The target was the single-stranded DNA binding protein Ssb-like OB fold domain-containing protein.

Target sequence: MKIAELKPGMRRVDVKGKIVDVESPREVQTKFGPGQVASATLQDESGSVKVTLWNENISKVAVNDTVEIQNGYVDSFRGELQLNVGRYGKLAKVE

Starting minibinder sequence: NNFKSKKEQFWEKYGGEFLRVVRRYQREIAELKKRGEGSEEDIEEAEYQMTMWKTLMFKEADALQ

Predicted complex (target, then binder):
């Protein structure tokens, strides 16, 4: 589906796009112990969305990569959408 | 009147929205539990997403101090 079609509360979304920005990872304490989180911007022909990347997913992307996210979960906070990779979801470079 | 910290200002402005998001997750989990067999992975996913989302929001609020 296209990024412009994303709405809050959607589950199991599949999107494909280009990574145009990746913020530096930040360390955070989670219920499951220490972890890392980073925000990236994913762009397709319809728009862009922030993607929240946890732990090993951070190293899977770089600026200019084309990636696919399967089984994503969509939140909204402070007027901005956030696309999350599910626990059983996949993030993969297409090229 | 007391001077409000940035953390206090954050929760005054966004606390209602934060609670609405948490309640949305809680309702989703409750509905999945009612479906019975076949919902276990969806329940785990929703609980995980709620936990990680809350963790990130608290981190953003704490960074304002």
């Amino acid at each position: 589906m296209k990024i412009a079609e994303l709405k809050p509360g959607m589950r199991r979304v599949d999107v494909k796009g280009k990574i145009v920005d990746v913020e530096s990872p930040r360390e955070v304490q989670t219920k499951f112990g220490p972890g890392q989180v980073a925000s990236a911007t994913l762009q397709d022909e319809s728009g862009s969305v922030k993607v929240t990347l946890w732990n090993e997913n951070i190293s899977k992307v770089a600026v200019n990569d084309t990636v696919e996210i399967q089984n994503g979960y969509v939140d909204s906070f402070r007027g901005e959408l956030q696309l999350n990779v599910g626990r059983y979801g996949k993030l993969a470079k297409v090229e | 009147n007391n001077f409000k910290s940035k953390k206090e200002q954050f929760w005054e402005k966004y606390g209602g929205e934060f609670l609405r998001v948490v309640r949305r997750y809680q309702r989703e989990i409750a509905e999945l539990k009612k479906r019975g067999e076949g919902s276990e992975e969806d329940i785990e996913e929703a609980e995980y997403q709620m936990t990680m989302w809350k963790t990130l929001m608290f981190k953003e609020a704490d960074a304002l101090q």

All structures and outcomes described here were computed from predicted models of the binding interface, and none was measured.

Once Y14E and Y48F were made in the binder, binding was expected to stay level with the starting design, which remained the running best. In helix 1, Y14 had rested against the target's F77 and R78, whereas E14 formed a salt bridge with R78. In helix 2, F48 stayed against the target's R87 but exchanged F32 for G86. These gains and losses may have balanced.

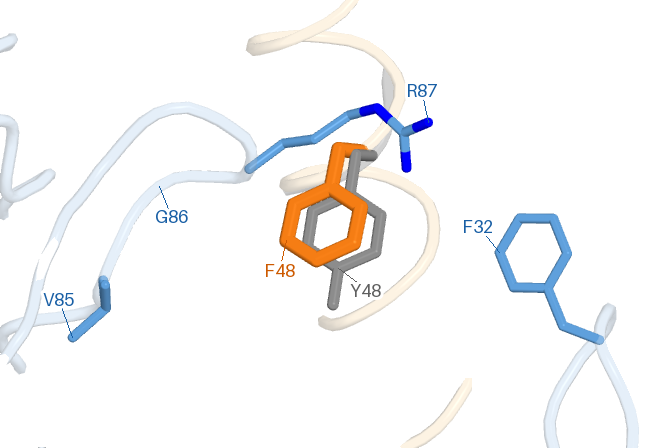
The Y48F change beside target residues F32, G86 and R87, with the old side chain in gray, the new one in orange and the target's residues in blue. Here and below, any dashes link polar atoms that lie close in one sampled model; some don't hold up in repeat predictions, and the text doesn't count them.

Following M57L in the binder, the complex showed unchanged predicted binding, and the change was not kept. Leucine at this helix 2 position met the target's F77, as methionine had, so one aliphatic side chain apparently served about as well as the other.

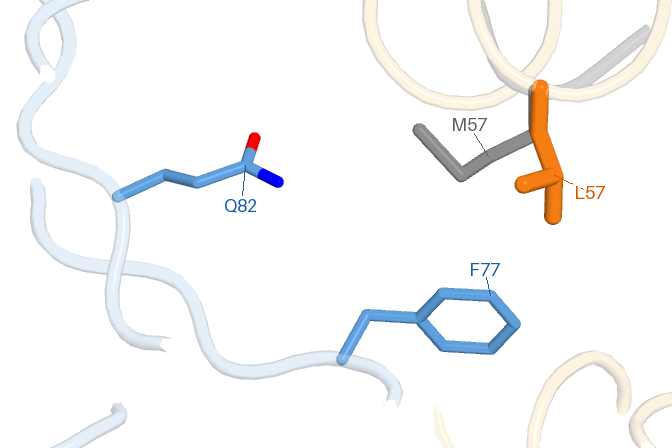
The M57L change beside target residues F77 and Q82.

Comparing the M57F and K59L mutant with the running best gave the mutant a large advantage in predicted binding, and it became the new running best. F57 kept the contact with the target's F77, now pairing two aromatic rings. Further along helix 2, K59 had touched the target's V28 and hydrogen-bonded to the backbone of E27, while L59 lay against V28 and R26. Leucine plausibly suited this strand by covering nonpolar surface without bringing a positive charge near the arginine. The binder's E17 also gained hydrogen bonds to the target's S76 and the backbone of G79. Neither change could be credited separately.

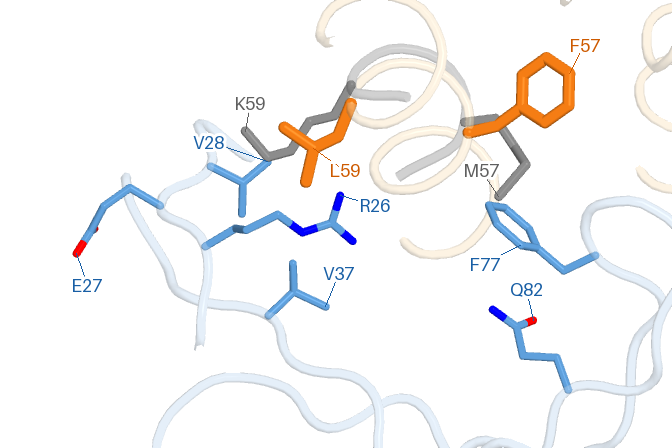
The K59L and M57F changes with target residues R26, E27, V28 and F77.

E17N and D42P in the binder produced far looser predicted binding than the running best, and both were discarded. E17 had hydrogen-bonded to the target's S76 and the backbone of R78 and G79, and D42 had formed a salt bridge with the target's R12. The mutant could not be placed reliably on the target, so its contacts were unknown. The shorter asparagine may have failed to reach its partners, and proline, which lacks a backbone amide hydrogen, may have disturbed helix 2.

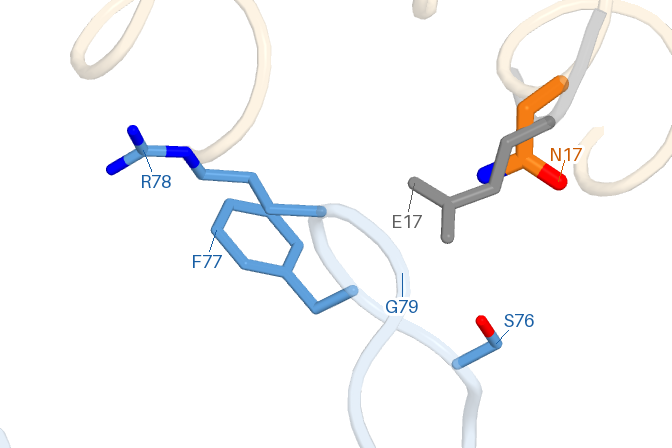
The E17N change, with the mutant laid onto the earlier design's pose, beside target residues S76, F77, R78 and G79.

The next mutant carried Q49R and was predicted to be a tighter binder than the running best, which it replaced. In the middle of helix 2, Q49 had leaned on the target's Y73 and hydrogen-bonded to the backbone of V85. R49 kept Y73, lost that bond and came close to the target's R11, a like charge, so its own contacts did not explain the gain. The benefit may have been indirect, since the binder's E44 gained a backbone hydrogen bond to the target's R87 and the binder's E45 settled against the target's Y88.

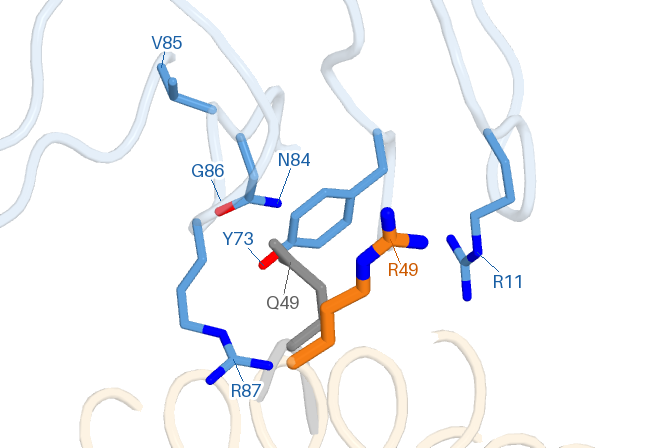
The Q49R change among target residues R11, Y73, V85 and R87.

With E28V and M52I in the binder, binding was expected to decrease relative to the running best, and neither was kept. Valine removed the salt bridge between E28 in helix 1 and the target's R11 and made no lasting contact in its place. M52 had touched both F32 and W54 of the target, but the shorter, branched isoleucine reached only W54. Either loss could have contributed.

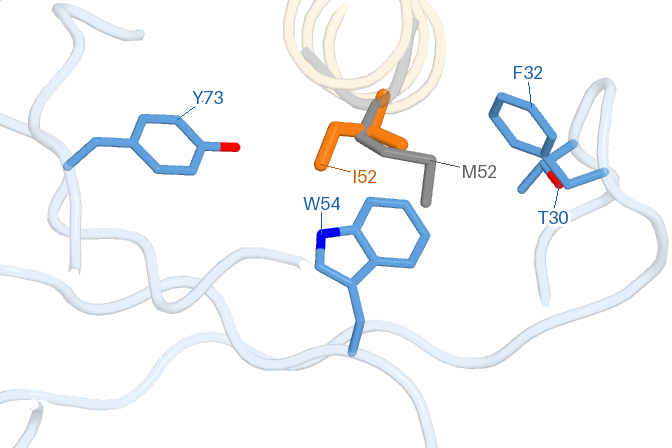
The M52I change near target residues T30, F32 and W54.

After Y48W in the binder, modelled binding was unchanged, and tyrosine was retained. Y48 already lay against the target's F32 and R87. The larger ring kept both and added G86, but the extra coverage of these loops seemed to offer little.

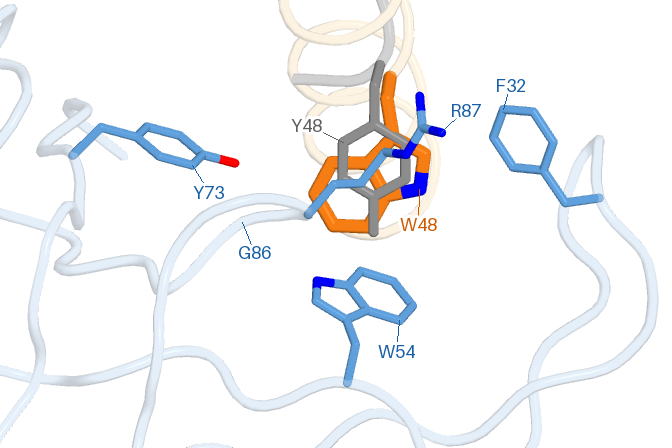
The Y48W change beside target residues F32, G86 and R87.

The K54M mutant tied with the running best in predicted binding and was set aside. Although the binder's position 54 lay in helix 2 between two interface residues, neither lysine nor methionine made a persistent contact with the target, which probably explained the tie.

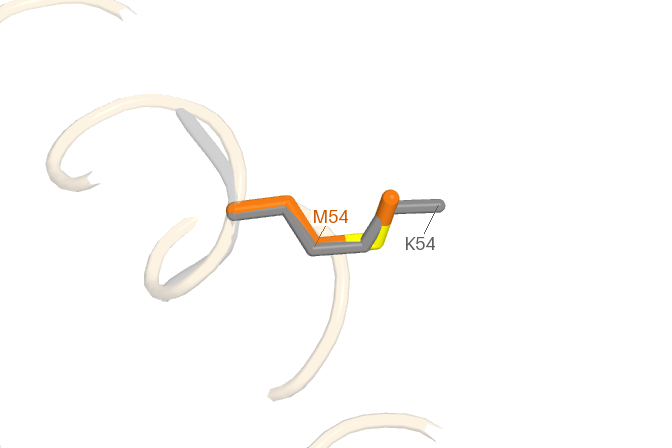
The binder's K54M change, with no target residue close enough to be drawn.

N1Q in the binder, when compared with the running best, produced equivalent predicted binding and was not carried forward. Neither amide side chain engaged the target from this loop at the start of the chain. A new contact elsewhere, between the binder's L56 and the target's W54, brought no evident benefit.

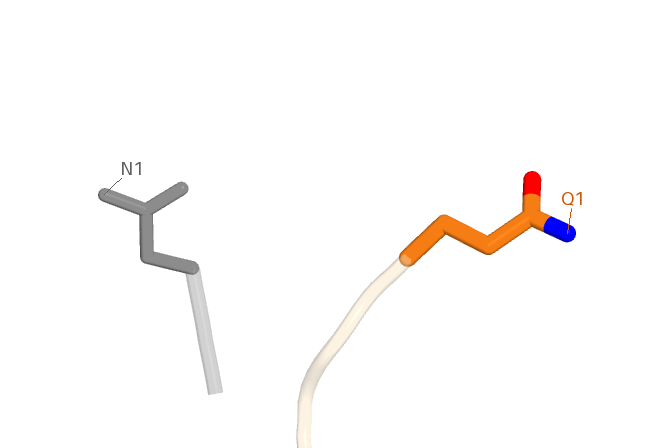
The N1Q change, with the old binder laid onto the new pose and no target residue near enough to be drawn.

E17W was evaluated next, and the mutant was predicted to be a far looser binder than the running best, so glutamate stayed. Tryptophan lay against the target's F77 and R78 but made none of glutamate's hydrogen bonds to S76 or the backbone of R78 and G79. A carboxylate can accept several hydrogen bonds at once, which an indole ring cannot. This single change suggested that the target's loop needed a polar partner in helix 1 and that bulk was no substitute.

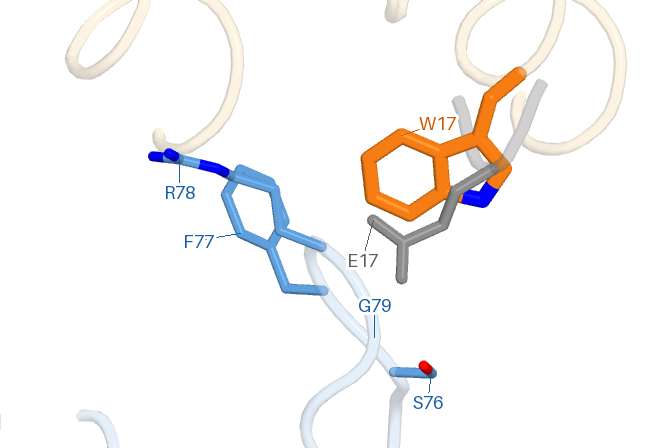
The E17W change beside target residues S76, F77, R78 and G79.

Once R49F and F57I were introduced, binding was expected to fall far below that of the running best, and the mutant was dropped. F49 kept the contact with the target's Y73, added N84 and G86, and removed the like charge near R11. I57 still touched the target's F77, though without an aromatic ring. The cost may have lain partly elsewhere, as the binder's E17 lost its hydrogen bonds to the target's S76 and G79, and the binder's E44 lost its backbone bond to the target's R87.

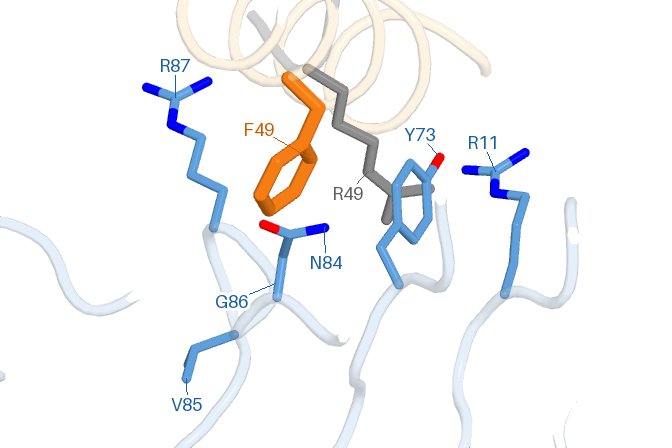
The R49F change among target residues R11, Y73, N84 and G86.

Following E44A and W53Y in helix 2, the complex showed improved predicted binding, and this mutant became the running best. A44 preserved the hydrogen bond to the target's R87, which came from the binder's backbone and needed no glutamate. Like tryptophan, Y53 touched the target's D75 and F77 and hydrogen-bonded to the backbone of S76, but it also fitted closely against S76. The smaller ring may have seated better on this strand, although the two changes were not separated. The binder's E41 also gained a backbone hydrogen bond to the target's Y88.

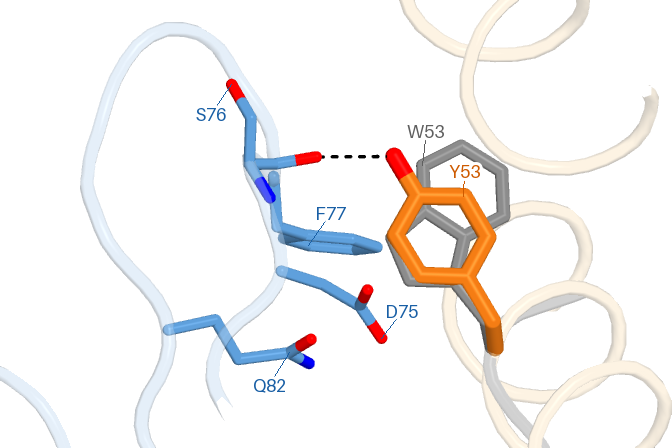
The W53Y change beside target residues D75, S76 and F77.

Setting the D42S and A44S mutant against the running best gave a tie in computed binding, and neither change was adopted. Early in helix 2, D42 had only grazed the target's Y88, and S42 found no regular partner. S44 added a side-chain hydrogen bond to the target's R87, perhaps offset by the loss of the bond between the binder's E41 and the target's Y88.

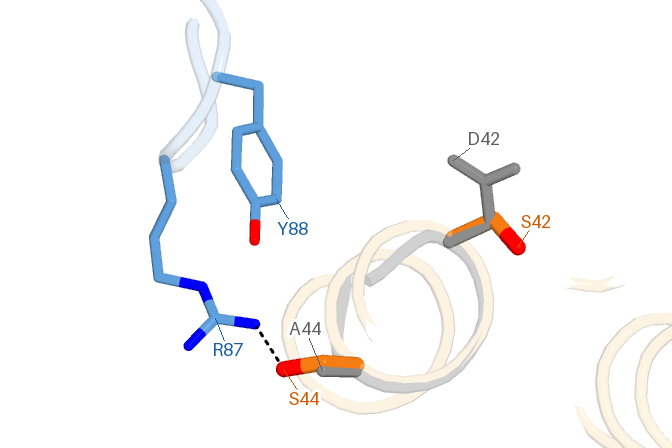
The A44S and D42S changes near target residues R87 and Y88.

Y48W, tried again in the current running best, produced equivalent predicted binding and was again left out. As before, tryptophan added the target's G86 to tyrosine's contacts with F32 and R87, reinforcing the inference that a larger ring was unnecessary here.

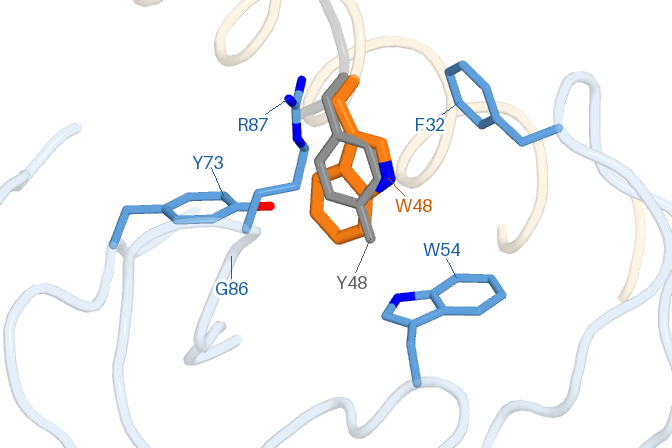
The Y48W change with target residues F32, W54, G86 and R87.

The mutant combining E28H and E45M was predicted to bind as tightly as the running best, which stayed in place. H28 only brushed the target's R11, where glutamate had formed a salt bridge. M45 remained against the target's Y88 but gave up glutamate's salt bridge with R87 and its hydrogen bond to that residue's backbone. The binder's Y48 may have compensated, because it now bonded to the same backbone and touched the target's Y88.

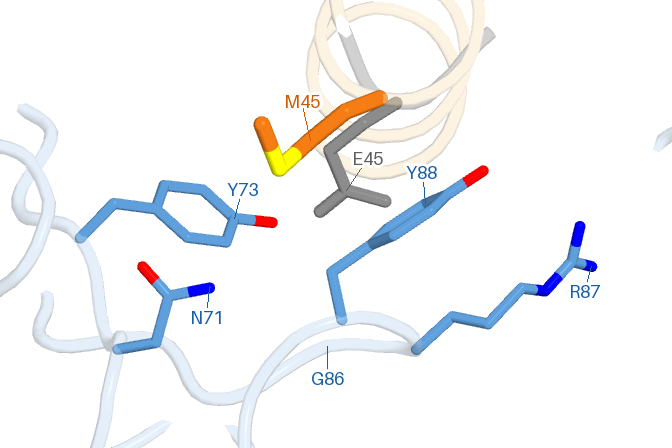
The E45M change beside target residues G86, R87 and Y88.

With Y14E and L59W in the binder, binding was expected to decrease relative to the running best, and both were rejected. E14 stayed against the target's R78 and added a salt bridge to it. W59 kept leucine's contacts with the target's R26 and V28 and added a hydrogen bond to the backbone of E27. These additions did not explain the decline. The bulky tryptophan may have unsettled its neighbors, since the binder's L56 and E60 no longer nestled against the target's W54 and R78, respectively.

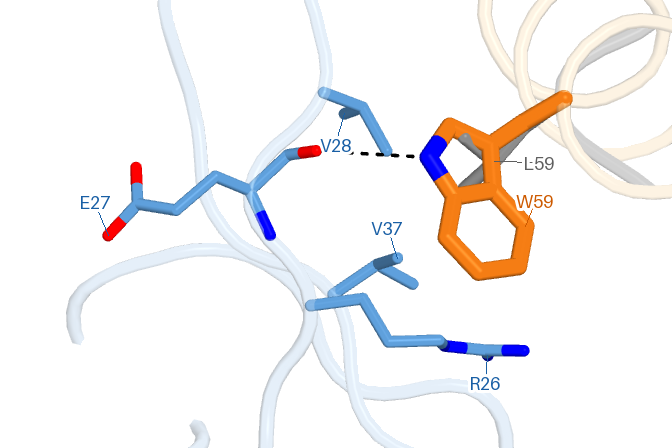
The L59W change beside target residues R26, E27 and V28.

After E17T and M52F in the binder, the complex showed impaired predicted binding, and the running best was retained. T17 still touched the target's S76 but lost all of glutamate's hydrogen bonds. F52 added the target's T30 to methionine's contacts with F32 and W54. Given the result for E17W, the missing hydrogen bonds were the likelier cause, though a cost from F52 could not be excluded.

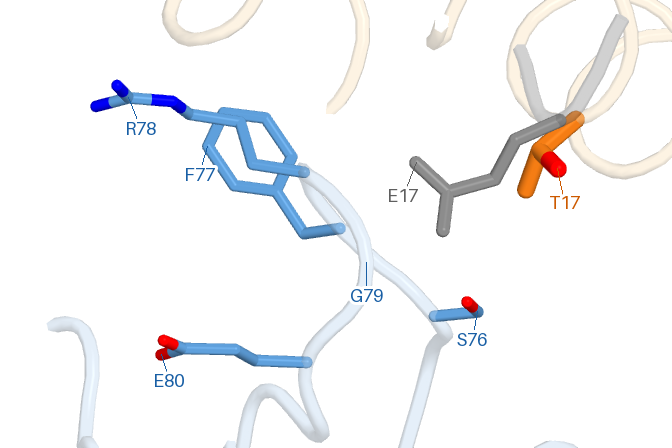
The E17T change near target residues S76, F77, R78 and G79.

Comparing the L56E and L59I mutant with the running best gave the advantage in predicted binding to the running best. L56 had occupied a nonpolar patch formed by the target's V37, W54 and F77. E56 kept only F77 of these and hydrogen-bonded to the target's T52 and Q82, which perhaps did not repay the cost of drawing a charge out of water. I59 kept the target's V28 but lost R26.

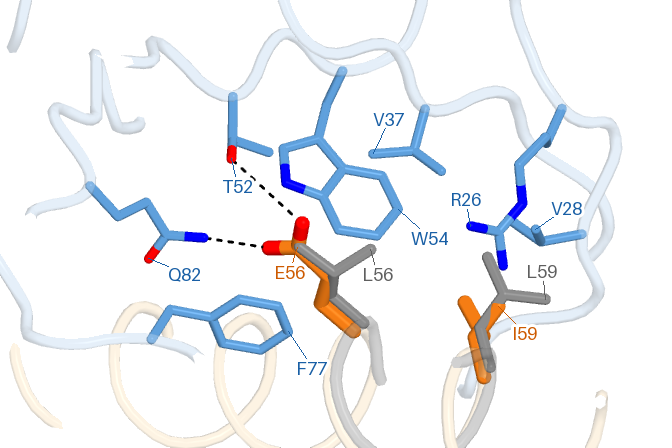
The L56E and L59I changes among target residues R26, V28, V37, T52, W54, F77 and Q82.

The best design overall carried E44A, Q49R, W53Y, M57F and K59L. It was predicted to bind far better than the starting design, and its interface was modelled with confidence.

Final sequence: NNFKSKKEQFWEKYGGEFLRVVRRYQREIAELKKRGEGSEEDIAEAEYRMTMYKTLFFLEADALQ

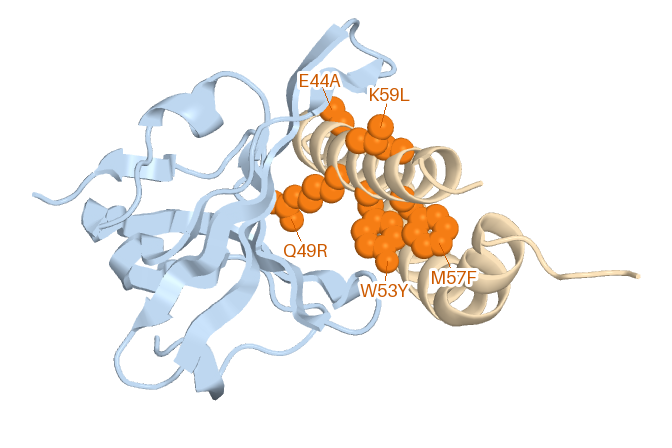
The whole final complex, with the target in pale blue, the binder in pale orange and the side chains that differ from the start as orange spheres.

The predictions favored a binder that met the target's S76 to G79 segment with both hydrogen bonds and aromatic rings. Glutamate at binder position 17 was the clearest requirement, as every mutant that replaced it fared worse, and the binder's Y53 and F57 supplied rings against the target's F77. Along helix 2, the models favored medium-sized nonpolar side chains: M52 against the target's F32 and W54, L56 against its V37, W54 and F77, and L59 against its R26 and V28. Arginine was preferred to glutamine at binder position 49, beside the target's Y73, despite the nearby positive charge. Apart from positions 17 and 49, these preferences rested on paired changes and were less certain.

The predictions were more tolerant around the target's R87 and Y88, where several aromatic rings served at binder position 48 and alanine or serine sufficed at 44. They weighed against losing the hydrogen bonds of binder position 17 and, with the same caution about paired changes, against valine at 28, proline at 42, phenylalanine at 49, a negative charge at 56, tryptophan at 59, and isoleucine at 52, 57 or 59.